Nanobody recognition of a cofilin/tropomyosin family protein

The surface covered by the binder combined a helical face, bearing both hydrophobic and charged side chains, with a neighboring loop rich in small residues. It belonged to a cofilin/tropomyosin family protein from Taphrinomycotina, and the binder was a nanobody (VHH) of 113 residues. All structures and binding effects described here came from computation, and none was measured in an experiment.

Target sequence: MASESRLFSLSHDTEQLIRKFRLGGAKLGNAYISFSINKQTHAIAASAGIEQIESVDDLVDDLPDNTPRYVLLTYALQYKNDSGRKADKLALIYWIPRTASTEMATLYASAKVWFQEKCDVAKVLEIREADDLTEEFLEERLR

Starting nanobody: QVQLQESGGGLVQPGGSLRLSCAASGTILDFLNMGWYRQAPGKERELVASITFLDTTNYAESVEGRFTISRDNVKNTLYLQMNSLKPEDTAMYYCRDEWRDSWGQGTQVTVSS

Predicted starting complex, target first:
């Protein structure tokens, strides 16, 4: 029987955190949870709880320069044609900076599809440079 | 950034009650693991009570049955209800965001006759 012993994992609490975040809706505003992979155990866990942000720059400032992250983001998208109406959009940011080691980049690449499925999120946005993650980028990609 | 501000401490007689509050800003308390800690003079800071984002609570044995941790997600405020206070409960009380390791400034509780 082929071995699948290298699978990634989420704790029950982490699964519940993701579900609670998905169901948060407009109450969250612009907010995110950052996740990292434990290299030895392959467990994926939140680095902190929820972070509320006033701008995308707040998220960019929290991204580590040389290490990948998954970021589950809820973003209040404003429709230009509808007088300030908003739609809350859920996305997975795949932060994979060019300065990440080959080992860490490979680790995060291997778990991406599995983690996307666990988050039940349709949009995955790959970001390799901090300067690419802007409000304009999000508004274009999340329509 | 997360900011935590404790209040509600004071001087109380043995057997009395106090309710401590911890107002949170810069975060959504409903998504956090939070704790109340205390530090008496000359002692190390110790956990008193904790609550997870799933509302699972835990208490130090010395306070179980007398203290209750809770939160009001509308006011974004954490509480510690302290009943049947003893002189041994005299300490500076702190709230803490367990994930970010962020602390409030503390509020003094003094139990004496």

Residues are numbered sequentially along each chain, without an antibody numbering scheme. The target's helical face included Asp13, Gln16, Leu17, Lys20, Phe21 and Leu28, and its loop ran from Ser47 to Gln52. Every swap was made in the nanobody and compared with the parent sequence, meaning the best design up to that point.

Trial 1. The CDR1 swap p.Phe31Val gave a predicted loss. The binder's Phe31 had rested against target Lys20, Phe21, Leu28 and Ile50, bridging the helical face and the loop. With valine, no reliable binding arrangement emerged. The short side chain probably could not span this largely hydrophobic patch, and the starting sequence remained the parent.

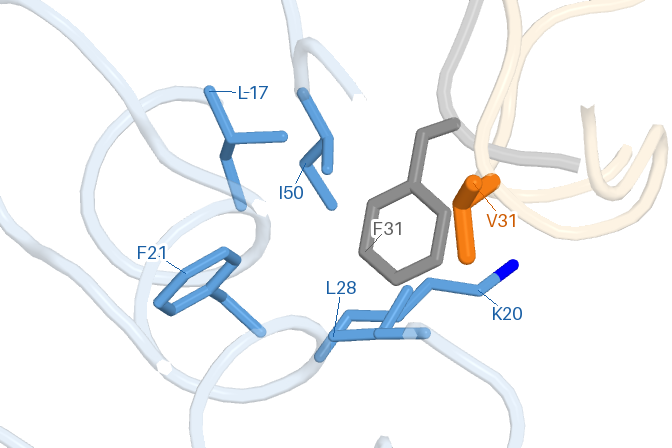
The p.Phe31Val swap, with the old side chain gray, the new one orange, and target Leu17, Lys20, Phe21, Leu28 and Ile50 blue. Each close-up shows one of several predicted models, with close polar atoms joined by dashes; the text goes by what most predictions agree on, which may be fewer bonds.

Trial 2. Together, p.Ile28Leu and p.Asp30Ser in CDR1 brought a large predicted gain. The binder's new Leu28 touched the same target residues as isoleucine had: Leu28, Ile50 and Gln52. Ser30 kept the hydrogen bond from its backbone to target Lys20 but gave up the aspartate's salt bridges with Lys20 and Lys27. Elsewhere, binder Val2 met target Glu51, binder Leu32 met target Gly49, and binder Gly26 formed a main-chain hydrogen bond with target Gln52. CDR1 may have settled more closely along the target loop, although this trial could not divide the credit. Both swaps entered the parent sequence.

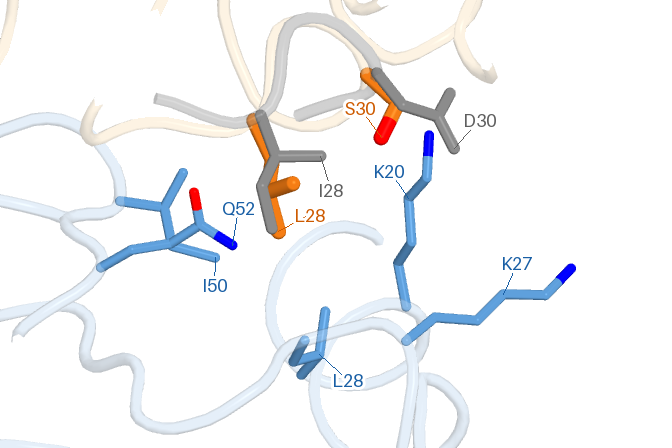
The p.Ile28Leu and p.Asp30Ser swaps beside target Lys20, Lys27, Leu28, Ile50 and Gln52.

Trial 3. With p.Leu28Pro, the nanobody was predicted to bind far worse. Its leucine had lain against target Leu28, Ile50 and Gln52, whereas the proline variant could not be placed with confidence. Proline has less reach and restricts the backbone, either of which could have disturbed CDR1. Leucine stayed.

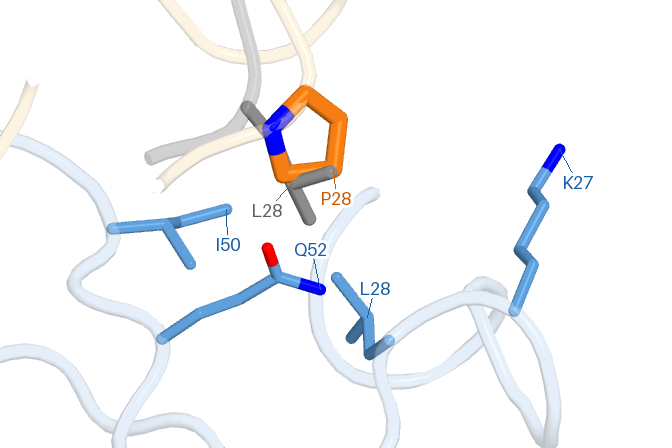
The p.Leu28Pro swap near target Lys27, Leu28, Ile50 and Gln52.

Trial 4. The calculation strongly disfavored p.Thr27Ile in CDR1. Binder Thr27 had made a hydrogen bond to the backbone of target Ile50, and the variant yielded no dependable complex. Isoleucine has no hydroxyl, so a polar group on the target loop was probably left without its partner. Threonine was retained.

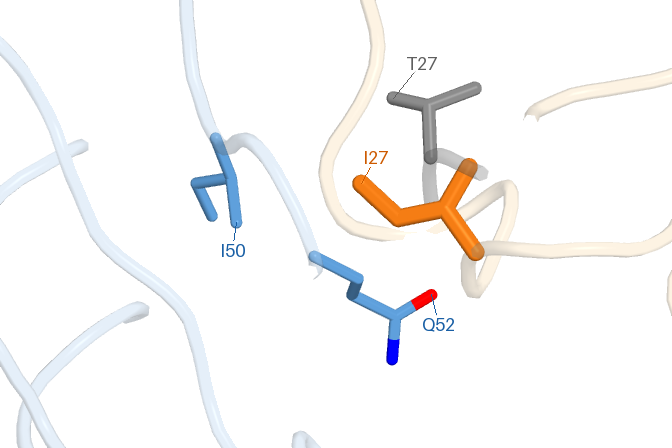
The p.Thr27Ile swap with target Ile50 and Gln52.

Trial 5. A large predicted loss followed p.Gly26Phe. Binder Gly26 had shared a backbone-to-backbone hydrogen bond with target Gln52, but with phenylalanine the docking was uncertain. Although this bond needs no side chain, it may have depended on a close approach or a backbone shape that glycine permits. The swap was dropped.

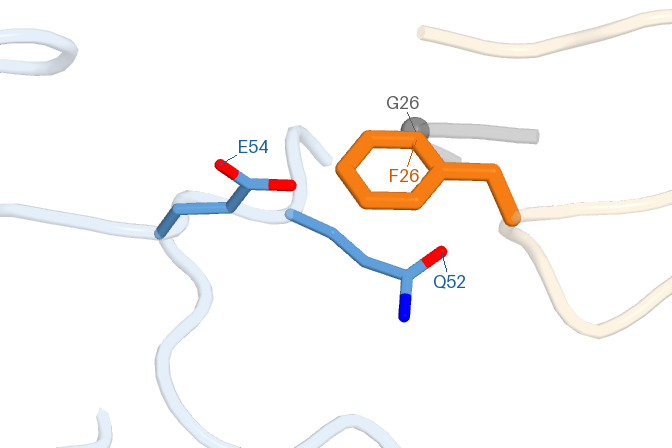
The p.Gly26Phe swap alongside target Gln52 and Glu54.

Trial 6. In CDR3, p.Trp99Ile was predicted to be highly damaging. The binder's tryptophan had covered target Ala46, Ala48 and Gly49, and the isoleucine variant had no well-defined position on the target. Such small residues leave a shallow surface, which a flat ring probably covers better than a branched aliphatic group. The parent sequence was unchanged.

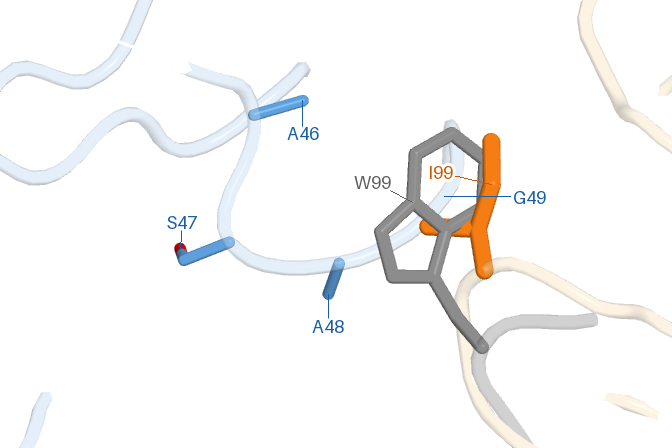
The p.Trp99Ile variant laid onto the earlier design's pose, with target Ala46, Ser47, Ala48 and Gly49.

Trial 7. The pair p.Ser30Asp and p.Phe31Leu was strongly disfavored by the calculation. In the parent, binder Ser30 had bonded through its backbone to target Lys20, while Phe31 occupied the patch around target Phe21. No trustworthy complex was obtained for the variant. The restored charge, the missing ring or both could have been responsible, and neither swap was kept.

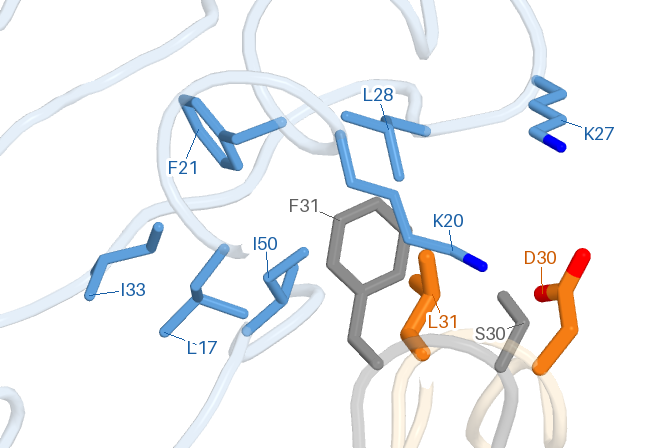
The p.Ser30Asp and p.Phe31Leu swaps among target Leu17, Lys20, Phe21, Lys27, Leu28, Ile33 and Ile50.

Trial 8. For p.Thr27Val, the result was a large predicted loss, and the binding geometry was unresolved. Valine closely matches threonine in size and branching but has a methyl in place of the hydroxyl. Bulk was therefore an unlikely explanation, which strengthened the inference that the hydrogen bond to the backbone of target Ile50 mattered. The binder kept Thr27.

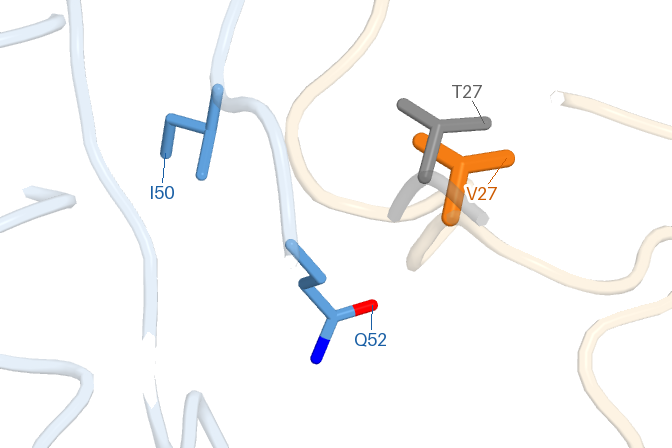
The p.Thr27Val swap next to target Ile50 and Gln52.

Trial 9. A variant carrying p.Phe53Ala and p.Leu54Pro in CDR2 was predicted to bind much worse. Binder Phe53 had lain along target Asp13, Gln16 and Leu17, with its backbone hydrogen-bonded to Lys20, and binder Leu54 had touched Gln16. The variant found no convincing placement. Alanine removed the ring and proline constrained the loop, but their effects could not be separated. Both were discarded.

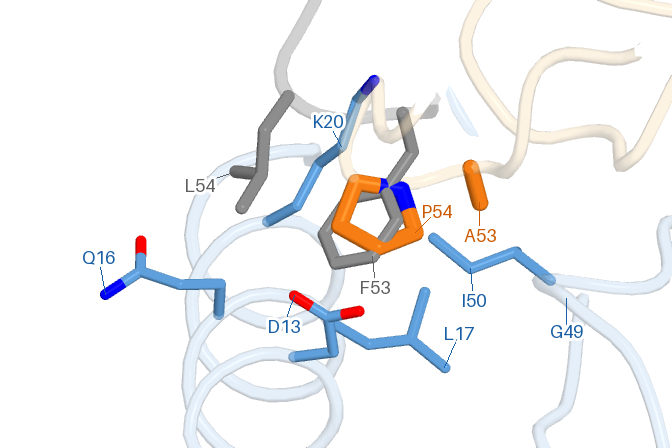
The p.Phe53Ala and p.Leu54Pro swaps with target Asp13, Gln16, Leu17, Lys20, Gly49 and Ile50.

Trial 10. Combining p.Ser30Ala with p.Phe31Asp produced a large predicted loss, with no reliable model of the complex. Alanine could in principle have kept the binder's backbone bond to target Lys20. Aspartate, however, would have brought a charge to target Phe21, Leu28 and Ile50, where the ring had been. It was the likelier cause, though the pairing left this unproven. The parent sequence stood.

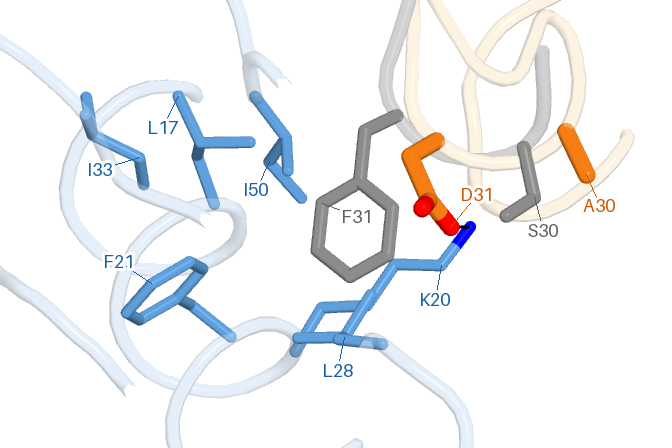
The p.Ser30Ala and p.Phe31Asp swaps near target Leu17, Lys20, Phe21, Leu28, Ile33 and Ile50.

Trial 11. The swaps p.Leu28Trp and p.Trp99Lys were predicted to be severely damaging in combination. The binder's leucine had met target Leu28, Ile50 and Gln52, and its tryptophan had covered Ala46, Ala48 and Gly49. The variant's orientation was uncertain. Crowding at the first site or a flexible, charged chain at the second could explain the result, and neither swap was carried forward.

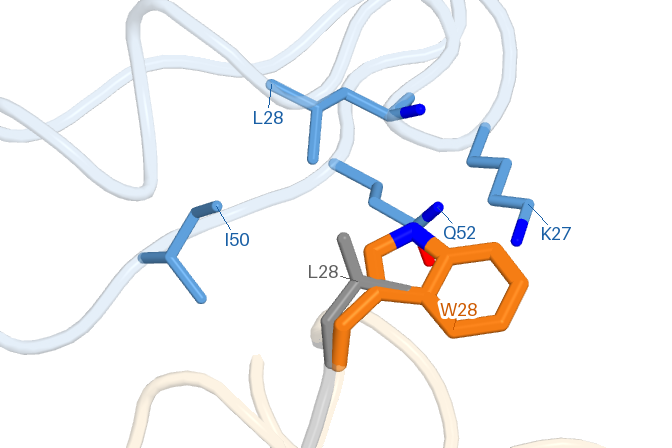
The p.Leu28Trp swap, with the variant laid onto the earlier design's pose, beside target Lys27, Leu28, Ile50 and Gln52.

Trial 12. The nanobody was predicted to bind far worse with p.Phe31Ile. No credible arrangement replaced the ring's contacts with target Lys20, Phe21, Leu28 and Ile50. As with valine, hydrophobic character alone seemed insufficient, suggesting that this patch needed the breadth and flatness of phenylalanine. Binder Phe31 remained.

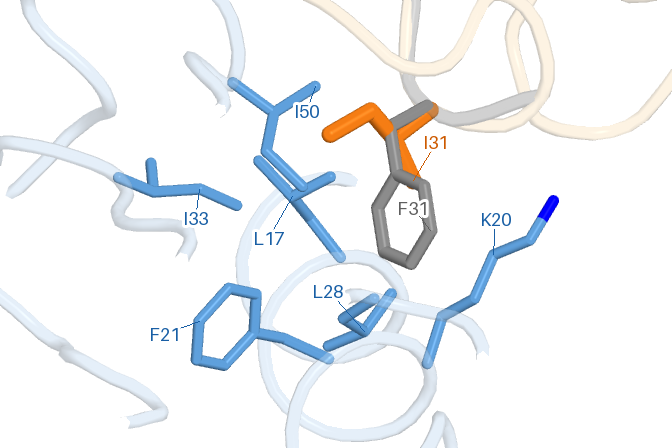
The p.Phe31Ile variant laid onto the earlier design's pose, with target Leu17, Lys20, Phe21, Leu28, Ile33 and Ile50.

Trial 13. Introducing p.Leu28Arg led to a large predicted loss, and the complex could not be modelled dependably. Arginine would have put a long, charged side chain where the binder's leucine met the hydrophobic Leu28 and Ile50 of the target. Repulsion from nearby target Lys27 may have added to the cost. The swap was not adopted.

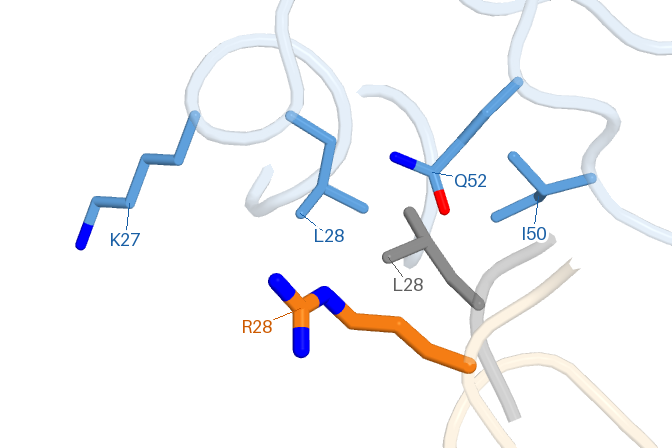
The p.Leu28Arg swap with target Lys27, Leu28, Ile50 and Gln52.

Trial 14. The swap p.Leu28Ile was predicted to be advantageous. Both isomers touched target Leu28, Ile50 and Gln52, so the contacts did not explain the difference. This variant became the parent sequence and differed from the start only by p.Asp30Ser. The large predicted gain in trial 2 could thus be assigned to serine, even though it had cost the binder its salt bridges to the target lysines.

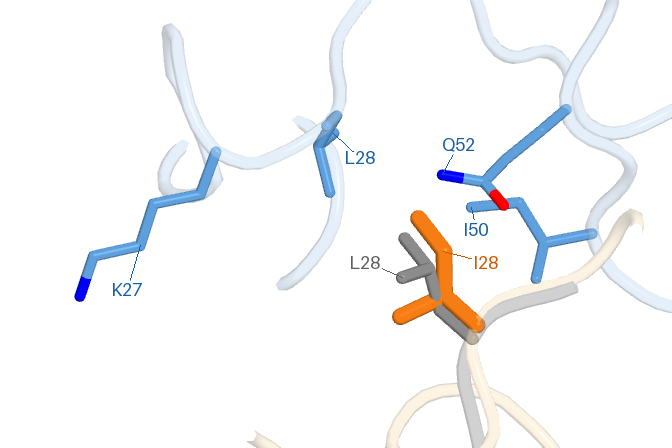
The p.Leu28Ile swap beside target Lys27, Leu28, Ile50 and Gln52.

Trial 15. In CDR2, p.Phe53Ile was heavily disfavored by the calculation. The binder's ring had stretched across target Asp13, Gln16 and Leu17, and with isoleucine no clear binding mode was found. The smaller, branched group probably covered less of the helix and may also have shifted the backbone bond to target Lys20. Phenylalanine was kept.

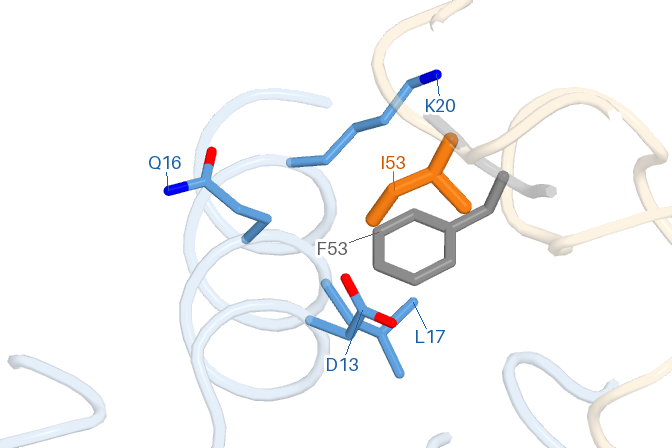
The p.Phe53Ile swap along target Asp13, Gln16, Leu17 and Lys20.

Trial 16. Pairing p.Gly26Gln with p.Phe31Tyr gave a large predicted loss and left the nanobody's placement in doubt. Glutamine added a side chain where the binder's main chain had bonded to target Gln52, while tyrosine added a hydroxyl to the ring facing target Phe21. Because glycine was replaced at the same time, the trial did not establish whether tyrosine alone would be tolerated. Neither swap was retained.

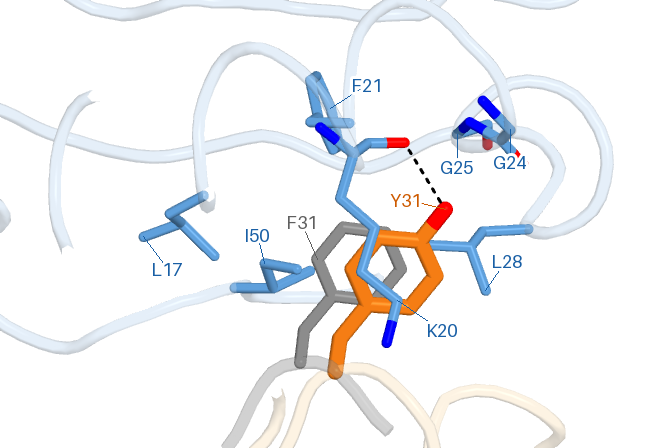
The p.Phe31Tyr swap among target Leu17, Lys20, Phe21, Gly24, Gly25, Leu28 and Ile50.

Trial 17. The calculation favored p.Trp99Tyr. In this parent, the binder's tryptophan had touched target Ala46, Ala48 and Gly49 and made a hydrogen bond to the Ala46 backbone. Tyrosine lost that bond but kept the other contacts and also reached target Ser47. Set beside the isoleucine result, this suggested that a well-fitted aromatic face mattered more than the bond. Tyr99 joined the parent sequence.

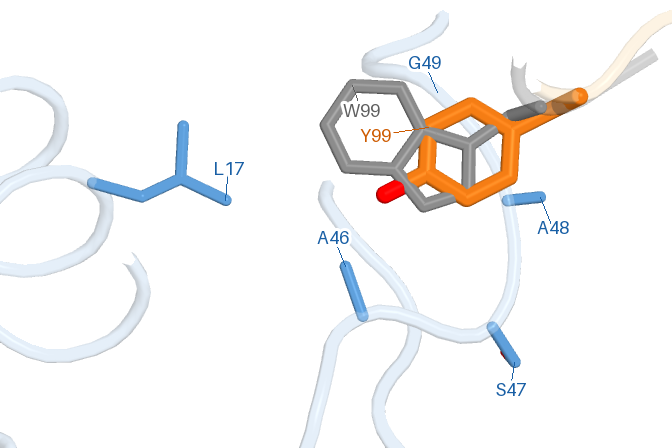
The p.Trp99Tyr swap with target Leu17, Ala46, Ser47, Ala48 and Gly49.

Trial 18. With p.Gly26Asn, binding was predicted to be much worse. The main-chain hydrogen bond to target Gln52 could not be assessed, because the variant gave no reliable structure of the complex. A modest polar residue thus fared poorly, as bulky phenylalanine had, pointing to a need for glycine's minimal size or flexibility. The binder kept Gly26.

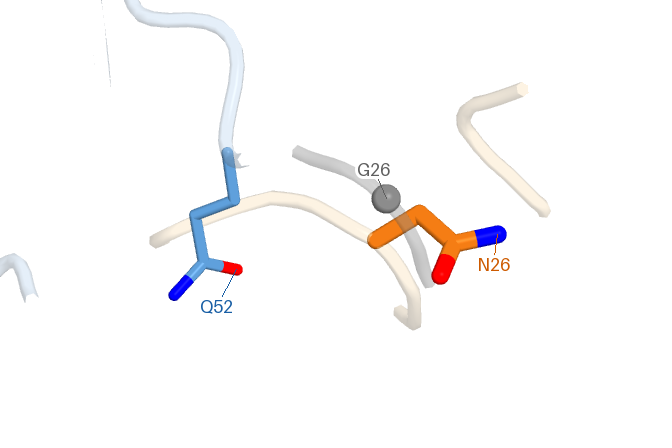
The p.Gly26Asn swap next to target Gln52.

The best design overall came from trial 17 and carried p.Asp30Ser and p.Trp99Tyr. It was predicted to bind far better than the starting nanobody, and its interface was modelled with confidence.

Final nanobody: QVQLQESGGGLVQPGGSLRLSCAASGTILSFLNMGWYRQAPGKERELVASITFLDTTNYAESVEGRFTISRDNVKNTLYLQMNSLKPEDTAMYYCRDEYRDSWGQGTQVTVSS

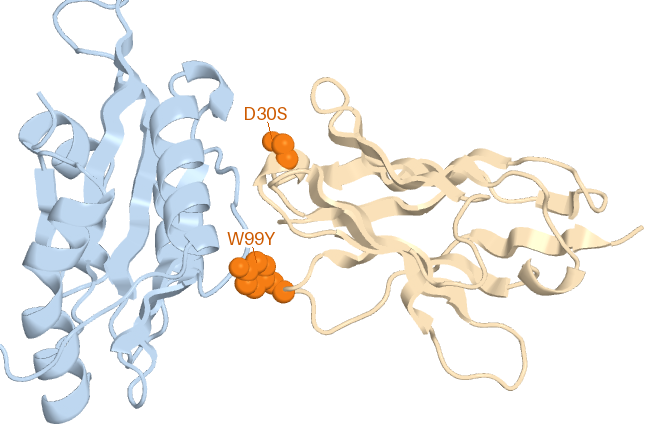
The whole final complex, with the target pale blue, the binder pale orange and the side chains that differ from the start as orange spheres.

On the target's helical face, the predictions favored two phenylalanines from the binder. Phe31 met target Leu17, Lys20, Phe21, Leu28 and Ile50, while Phe53 lay along Asp13, Gln16 and Leu17. Between the helical face and the loop, binder position 28 called for a medium-sized aliphatic side chain, with isoleucine preferred to leucine. At binder position 30, neutral serine was favored over aspartate despite the neighboring target lysines.

Along the target loop, the predictions favored recognition of the backbone, with binder Gly26 bonding to Gln52 and the hydroxyl of binder Thr27 bonding to Ile50. The shallow stretch from target Ala46 to Gly49 suited an aromatic ring at binder position 99, with tyrosine ahead of tryptophan. The changes to avoid, according to the calculations, were branched aliphatic replacements for the rings at binder positions 31, 53 and 99, proline or arginine at 28, loss of the hydroxyl at 27, and an added side chain at 26.